Target: plastocyanin/azurin family copper-binding protein from Aliamphritea

Target sequence: MKISLMLVVVMGLAGVNSFAQEYEIGQKNKEFTVKELTVRVGDKMTFTNQDPFFHNIYSLSESQSFDLGSYPKGNQRSVVAEKPGTLTVECAIHPNMQMTIHVEE

Starting binder, a minibinder of 80 residues: DEEEERERFFEEQRFFADFAARLVRFLKREGGGEELKREIESYIDRSETDDEEEFEEAFEEFLELIEEEGYLDFYLDFLQ

A model of the two together, with the target as the first chain:
Amino acid sequence: MKISLMLVVVMGLAGVNSFAQEYEIGQKNKEFTVKELTVRVGDKMTFTNQDPFFHNIYSLSESQSFDLGSYPKGNQRSVVAEKPGTLTVECAIHPNMQMTIHVEE
Amino acid sequence: DEEEERERFFEEQRFFADFAARLVRFLKREGGGEELKREIESYIDRSETDDEEEFEEAFEEFLELIEEEGYLDFYLDFLQ
Repeated sequence: MKISLMLVVVMGLAGVNSFAQEYEIGQKNKEFTVKELTVRVGDKMTFTNQDPFFHNIYSLSESQSFDLGSYPKGNQRSVVAEKPGTLTVECAIHPNMQMTIHVEE
Repeated sequence: DEEEERERFFEEQRFFADFAARLVRFLKREGGGEELKREIESYIDRSETDDEEEFEEAFEEFLELIEEEGYLDFYLDFLQ
């Protein structure tokens, strides 16, 4: 009886992990505040410009390509992970700014 | 007026950032021009200023560079 109850609770908690998550990533000092991130399909990534100049967010990755334009300090841009795969996300203005997002089912 | 001038300066900075981003992405696709990319990065760094005179100087020199490197047509196409 007690073992069975613990198994039900564990399986119920596993179901919570199926909800979409939101991740916040900063752009500061011409770097991403997170260099590598693992997310699931459906999760949302929000990028915030924390520098006193323009930043951009784009990806030419096979699984998902996008360019969210240029934006000034304090502004944000968001993208939802649509397919499993690896996203290399960059700032087009500052070519050495990049991070990797691993998207899982 | 002063508000109007600040808005124009901001739009010039946005314009420069957008063009630079497009050119760098184009060069990355071509698979070459690493020295040119580093020179462009230098002008981008200089353009990141609140001093309008410094910005205009950097932008002017940047345009001279892209003309010398053969990208004037790329710039003119971007304006359209």

Every structure, contact and change in binding described here comes from computational models; nothing has been tested in the laboratory.

### Candidate 1: E41Q

The first candidate carries the substitution E41Q on the binder's helix 2, and it is expected to enhance affinity by a large margin over the starting design. In the starting design, binder E41 lies against target P95, in a loop. Q41 keeps that contact, and its side chain adds a hydrogen bond to the backbone of target I93. Elsewhere, binder A21 loses its packing against target A92, which evidently does not cancel the gain. A likely reason is that a neutral, polar amide suits this stretch of exposed backbone and nonpolar side chains better than a charged carboxylate does. Q41 is carried forward, and this design becomes the incumbent.

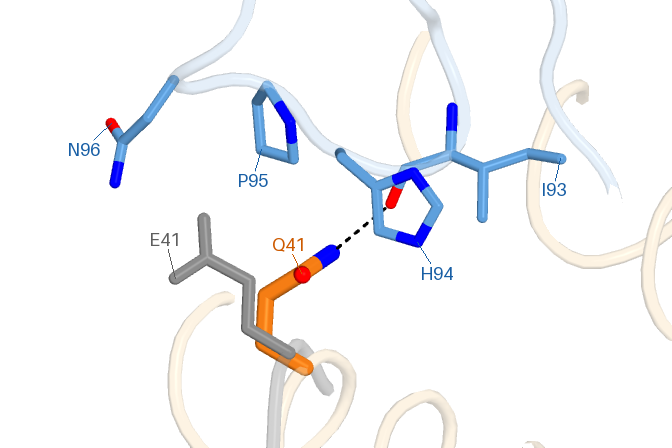
E41Q on the binder, with the old side chain in gray, the new one in orange and target residues I93, H94, P95 and N96 in blue. Each close-up shows one of several predicted models, with close polar atoms joined by dashes; the text counts only contacts that most of the models share.

### Candidate 2: R25I

With the substitution R25I on helix 1, computed binding goes up again, this time by a clear but more moderate step. Binder R25 packs against target Y58, D67 and A92, and it also forms a salt bridge with D67. I25 gives up the salt bridge but still packs against the same target residues. The inference is that a nonpolar side chain is better matched to the Y58 and A92 surfaces, and that this outweighs the lost charge pairing. The new incumbent therefore has both Q41 and I25.

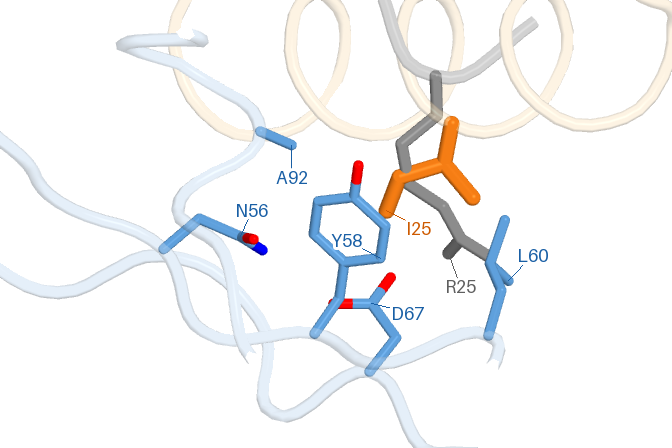
R25I on the binder, with target residues N56, Y58, L60, D67 and A92.

### Candidate 3: D18G

D18G, also on helix 1, leaves computed binding about where it was. In the incumbent, the side chain of binder D18 hydrogen-bonds to target S70. Glycine has no side chain to do this, and G18 makes only slight contact with S70. At the same time, the backbone of the neighboring binder residue A17 picks up a hydrogen bond to S70. That replacement may be why removing the aspartate costs so little in the model. The substitution is not kept, and D18 stays in the incumbent.

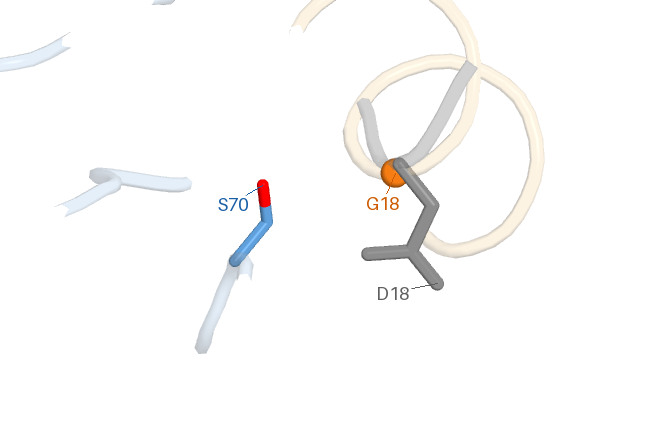
D18G on the binder, with target residue S70.

### Candidate 4: K28R

The substitution K28R swaps one positively charged side chain for another on helix 1, and predicted affinity is essentially unchanged. Binder K28 packs against target L60 and forms a salt bridge with target E90. R28 keeps the salt bridge, loses the packing on L60 and gains a hydrogen bond to target Y58. Since the positive charge facing E90 is preserved, a small effect is unsurprising. The incumbent keeps K28.

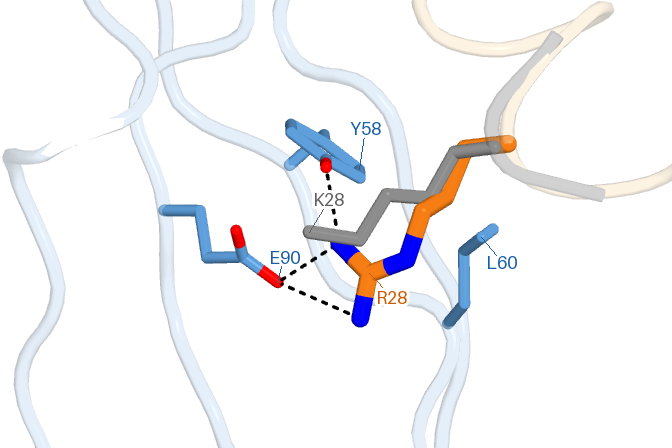
K28R on the binder, with target residues Y58, L60 and E90.

### Candidate 5: D45Q

D45Q, on helix 2, is expected to reduce affinity. Binder D45 forms a salt bridge with target K30. Q45 still reaches K30, but through a hydrogen bond, and it also packs against target H94. Other parts of the interface even gain contacts: the D18 side chain hydrogen-bonds to the S70 backbone, while Q41 hydrogen-bonds to the A92 backbone and packs on I93. These additions do not rescue the candidate. The probable cause is the loss of a negative charge opposite the positively charged K30. The incumbent retains D45.

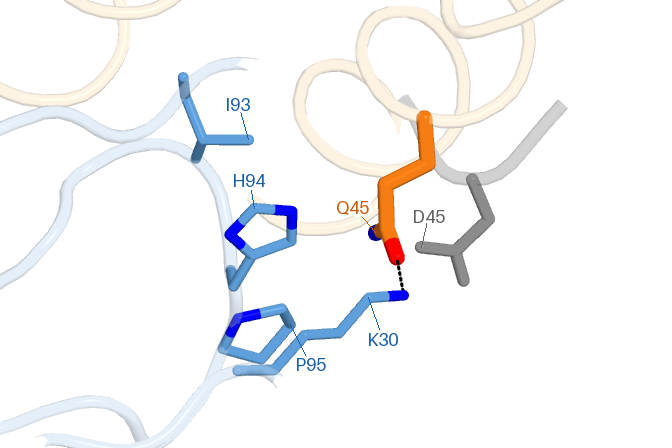
D45Q on the binder, with target residues K30, I93, H94 and P95.

### Candidate 6: F10M

At the start of the helix 1 contact surface, F10M produces no meaningful change in computed binding. Binder F10 packs against target F54 and P72, and M10 covers the same pair. Around it, the D18 side chain gains a hydrogen bond to the backbone of S70, whereas V24 loses its contact with A92 and I25 loses its contact with D67. Both phenylalanine and methionine are large and nonpolar, which fits the similar result. F10 remains in the incumbent.

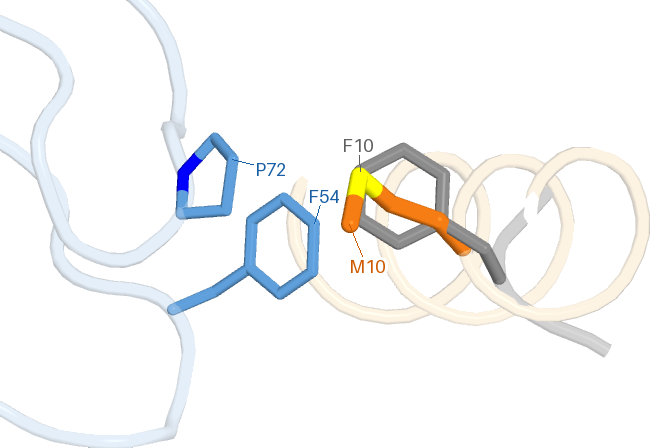
F10M on the binder, with target residues F54 and P72.

### Candidate 7: R29E

R29E reverses the charge of a helix 1 side chain, yet predicted affinity stays level. Binder R29 packs against target L60, and so does E29. Neither version forms a salt bridge with the target. Because the contact is with a nonpolar residue, the sign of the charge plausibly matters little here. The incumbent continues with R29.

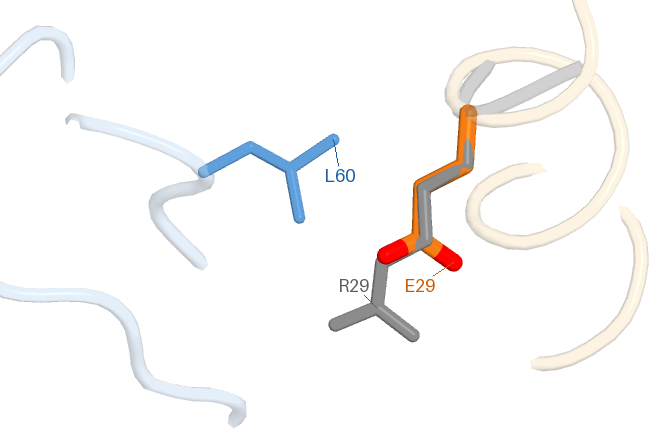
R29E on the binder, with target residue L60.

### Candidate 8: K28E

K28E returns to a position already tried, this time reversing its charge, and computed binding again holds roughly steady. The incumbent's K28 packs on target L60 and forms a salt bridge with target E90. E28 loses that salt bridge and keeps only marginal contact with Y58 and L60. Placing a negative side chain near a negative target residue would ordinarily look unfavorable, so the contacts do not explain why the prediction fails to drop. What can be said is that the model does not appear to depend strongly on the K28–E90 pairing. K28 is retained.

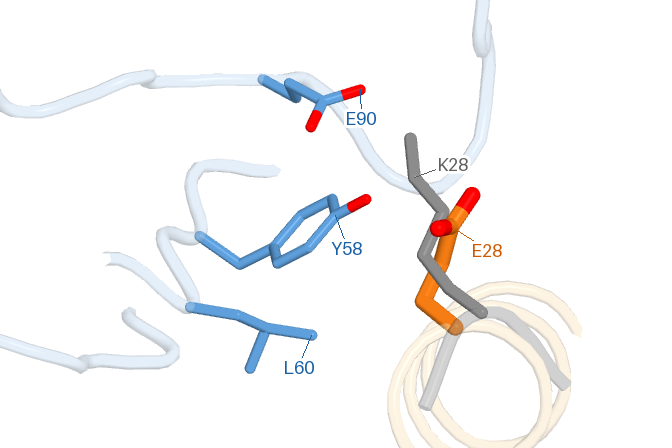
K28E on the binder, with target residues Y58, L60 and E90.

### Candidate 9: E48M

In the loop after helix 2, the substitution E48M is expected to reduce affinity. Binder E48 does several jobs at once: it forms a salt bridge with target K30, hydrogen-bonds to target H94 and packs on target F53. M48 keeps the contact with F53 and adds one with F54, but both polar interactions disappear. Gains by D18 at the S70 backbone, and by Q41 at the A92 backbone and I93, do not make up the difference. It seems that extra nonpolar contact with the phenylalanines cannot stand in for a charged partner to K30. E48 stays.

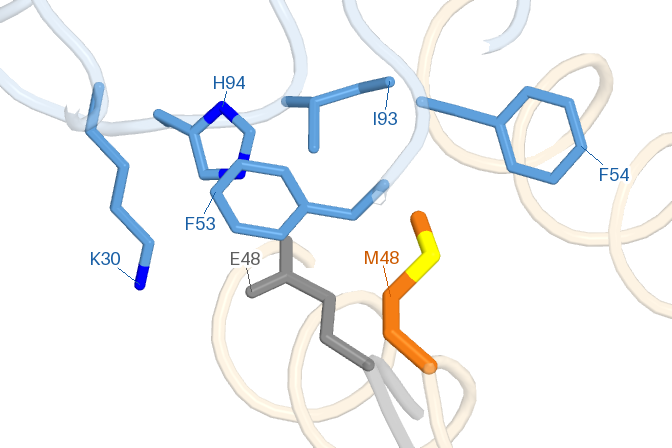
E48M on the binder, with target residues K30, F53, F54, I93 and H94.

### Candidate 10: A21T

A21T adds a somewhat larger, polar side chain in the middle of helix 1, and the predicted effect is negligible. In the incumbent, binder A21 packs against target N56; T21 does the same, with no new hydrogen bond to the target. The unchanged contact fits the flat result. The incumbent still has A21.

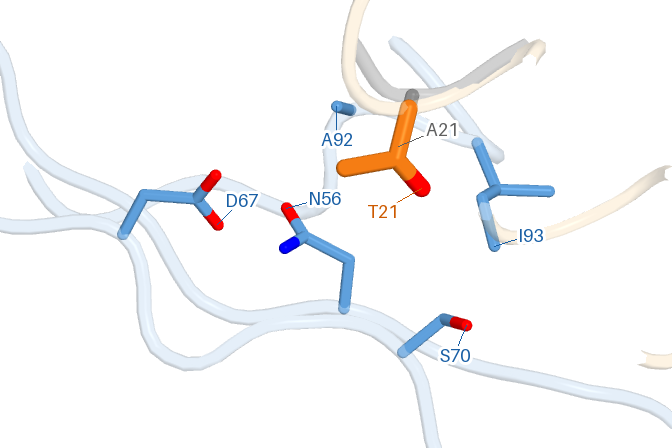
A21T on the binder, with target residues N56, D67, S70, A92 and I93.

### Candidate 11: D45P

For D45P on helix 2, computed binding goes down. The salt bridge between binder D45 and target K30 is gone, and P45 has only slight contact with K30. The Q41 side chain gains a hydrogen bond to the backbone of target A92, without offsetting the loss. As with D45Q, the result is consistent with a need for negative charge opposite K30, though proline can also disturb a helix, so this candidate alone does not separate the two effects. The incumbent keeps D45.

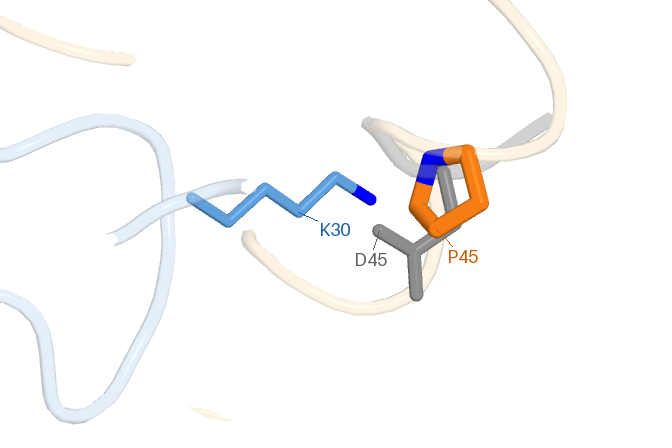
D45P on the binder, with target residue K30.

### Candidate 12: I25T

I25T, on helix 1, is predicted to weaken binding severely. The incumbent's I25 packs against target Y58, D67 and A92. T25 retains only the contact with Y58, and neighboring binder residue V24 also loses its packing on A92. Threonine is smaller and more polar than isoleucine, so it probably fills this largely nonpolar patch poorly. I25 is kept.

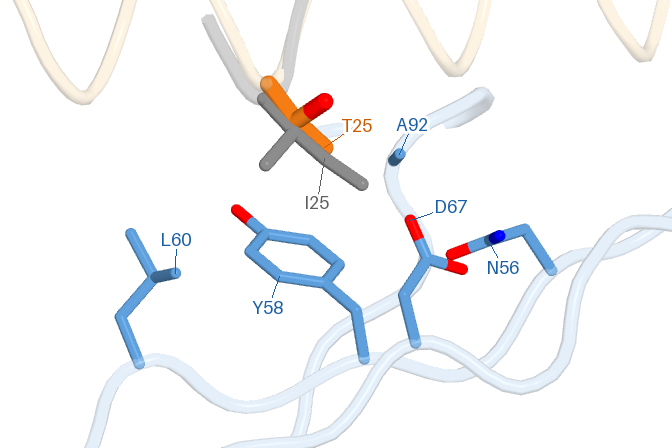
I25T on the binder, with target residues N56, Y58, L60, D67 and A92.

### Candidate 13: F10L

F10L is another nonpolar replacement at position 10, and again the computed affinity barely moves. Binder F10 touches target F54 and P72, while L10 holds on to F54 alone. V24 also loses its contact with A92. On the other side of the balance, the A17 backbone hydrogen-bonds to S70, and the D18 side chain hydrogen-bonds to the S70 backbone. Leucine remains nonpolar enough to sit against F54, which may be what matters most at this position. The incumbent retains F10.

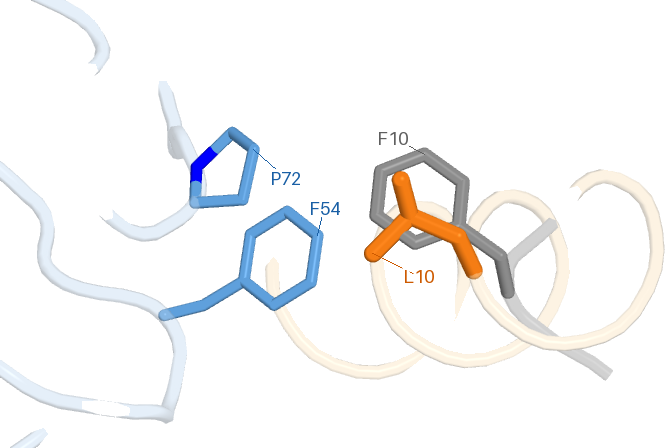
F10L on the binder, with target residues F54 and P72.

### Candidate 14: E7R + V24I + I44V + R46E

This candidate combines E7R and V24I on helix 1 with I44V and R46E on helix 2, and together they are expected to enhance affinity by a clear step. Binder V24 packs on target A92; I24 reaches both A92 and I93. V44 keeps the contact that I44 makes with I93. Positions 7 and 46 have no steady contact with the target before or after. Elsewhere, the D18 side chain gains a hydrogen bond to the S70 backbone, and Q41 gains a hydrogen bond to the A92 backbone along with packing on I93. The larger nonpolar side chain at position 24 offers a plausible contribution, but the four substitutions were never separated, so none can be credited alone. All four are carried forward in the new incumbent.

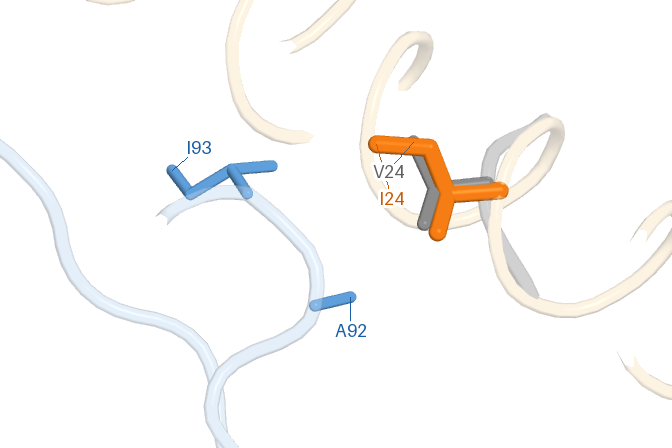
V24I on the binder, with target residues A92 and I93.

### Candidate 15: E48D

E48D keeps the negative charge in the loop but shortens the side chain, and predicted affinity falls. Binder E48 forms a salt bridge with target K30, a hydrogen bond to target H94 and a packing contact with target F53. D48 keeps only the contact with F53. The most direct inference is one of length: aspartate carries the same charge as glutamate but appears too short to reach its partners from here. E48 remains in place.

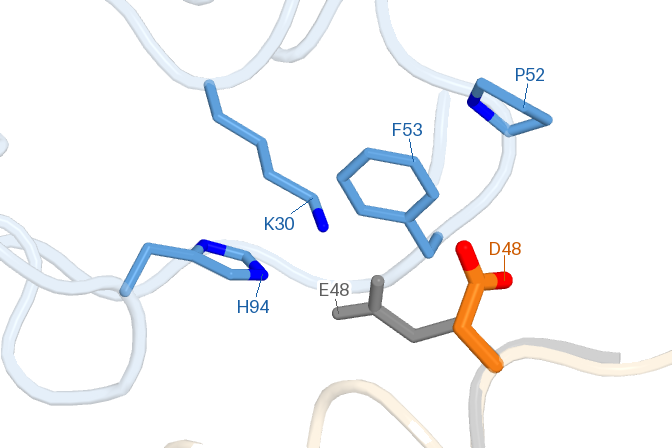
E48D on the binder, with target residues K30, P52, F53 and H94.

### Candidate 16: I25M

The substitution I25M exchanges one nonpolar side chain for another, and it is expected to reduce affinity. Binder I25 packs on target Y58, D67 and A92, whereas M25 keeps Y58 and D67 but loses A92. Hydrophobic character alone is therefore not enough in the model; the shape of isoleucine seems to suit this patch better. The incumbent stands with I25.

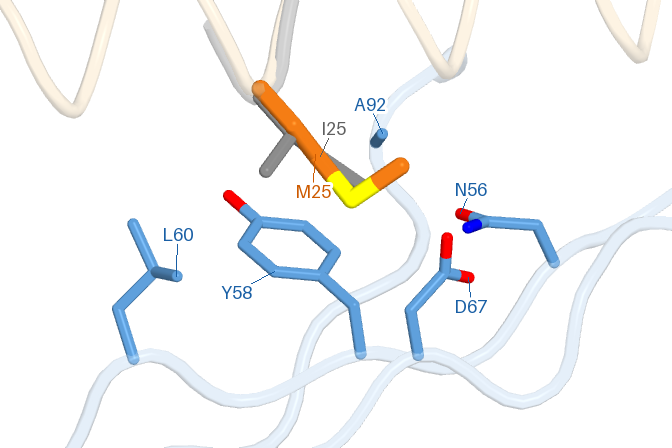
I25M on the binder, with target residues N56, Y58, L60, D67 and A92.

### The best design

The overall best is the design from candidate 14, which differs from the starting binder by E7R, V24I, R25I, E41Q, I44V and R46E. Its predicted affinity is far better than that of the starting design, and the model is confident about its interface. Whether it binds in reality remains unknown.

Final binder sequence: DEEEERRRFFEEQRFFADFAARLIIFLKREGGGEELKREIQSYVDESETDDEEEFEEAFEEFLELIEEEGYLDFYLDFLQ

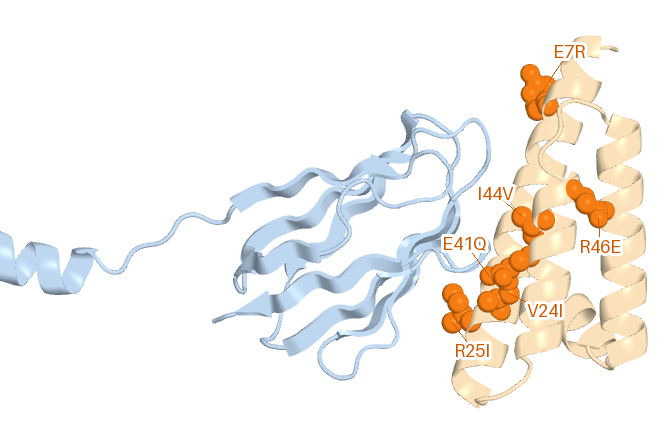
The whole final complex, with the target in pale blue, the binder in pale orange and the side chains that differ from the start shown as orange spheres.

### What this target wants from a binder

The predictions favor a binder that lays a nonpolar helix face against the target and places negative charges where they can meet K30.

Position 25 is the most demanding one tested on helix 1. It favors isoleucine, which packs against target Y58, D67 and A92. Arginine, methionine and threonine all come out lower, with threonine the clearest one to avoid. Position 24, next to it, may benefit from isoleucine against A92 and I93, but that change was only tried together with others. The same doubt applies to valine at position 44, which packs on I93.

At position 41, glutamine is strongly preferred over glutamate, the only alternative tried. It offers a neutral polar side chain to the target's backbone around I93 and A92 while resting on P95.

Target K30 calls for negative charge from both positions 45 and 48. At 45, aspartate is favored, and neither glutamine nor proline replaces it. At 48, the side chain needs both charge and length: glutamate reaches K30 and H94, while aspartate loses them and methionine has no charge to offer.

Other positions are more forgiving. Position 10 accepts phenylalanine, methionine or leucine against F54, so a sizable nonpolar side chain seems sufficient; polar ones were not tried. Positions 18, 21, 28 and 29 tolerate the substitutions tested with little predicted change, even where a hydrogen bond or salt bridge is lost. A visible polar contact is therefore no guarantee of a large contribution. On these predictions, effort is better spent on preserving the nonpolar fit at 25, the amide at 41 and the acidic pair facing K30.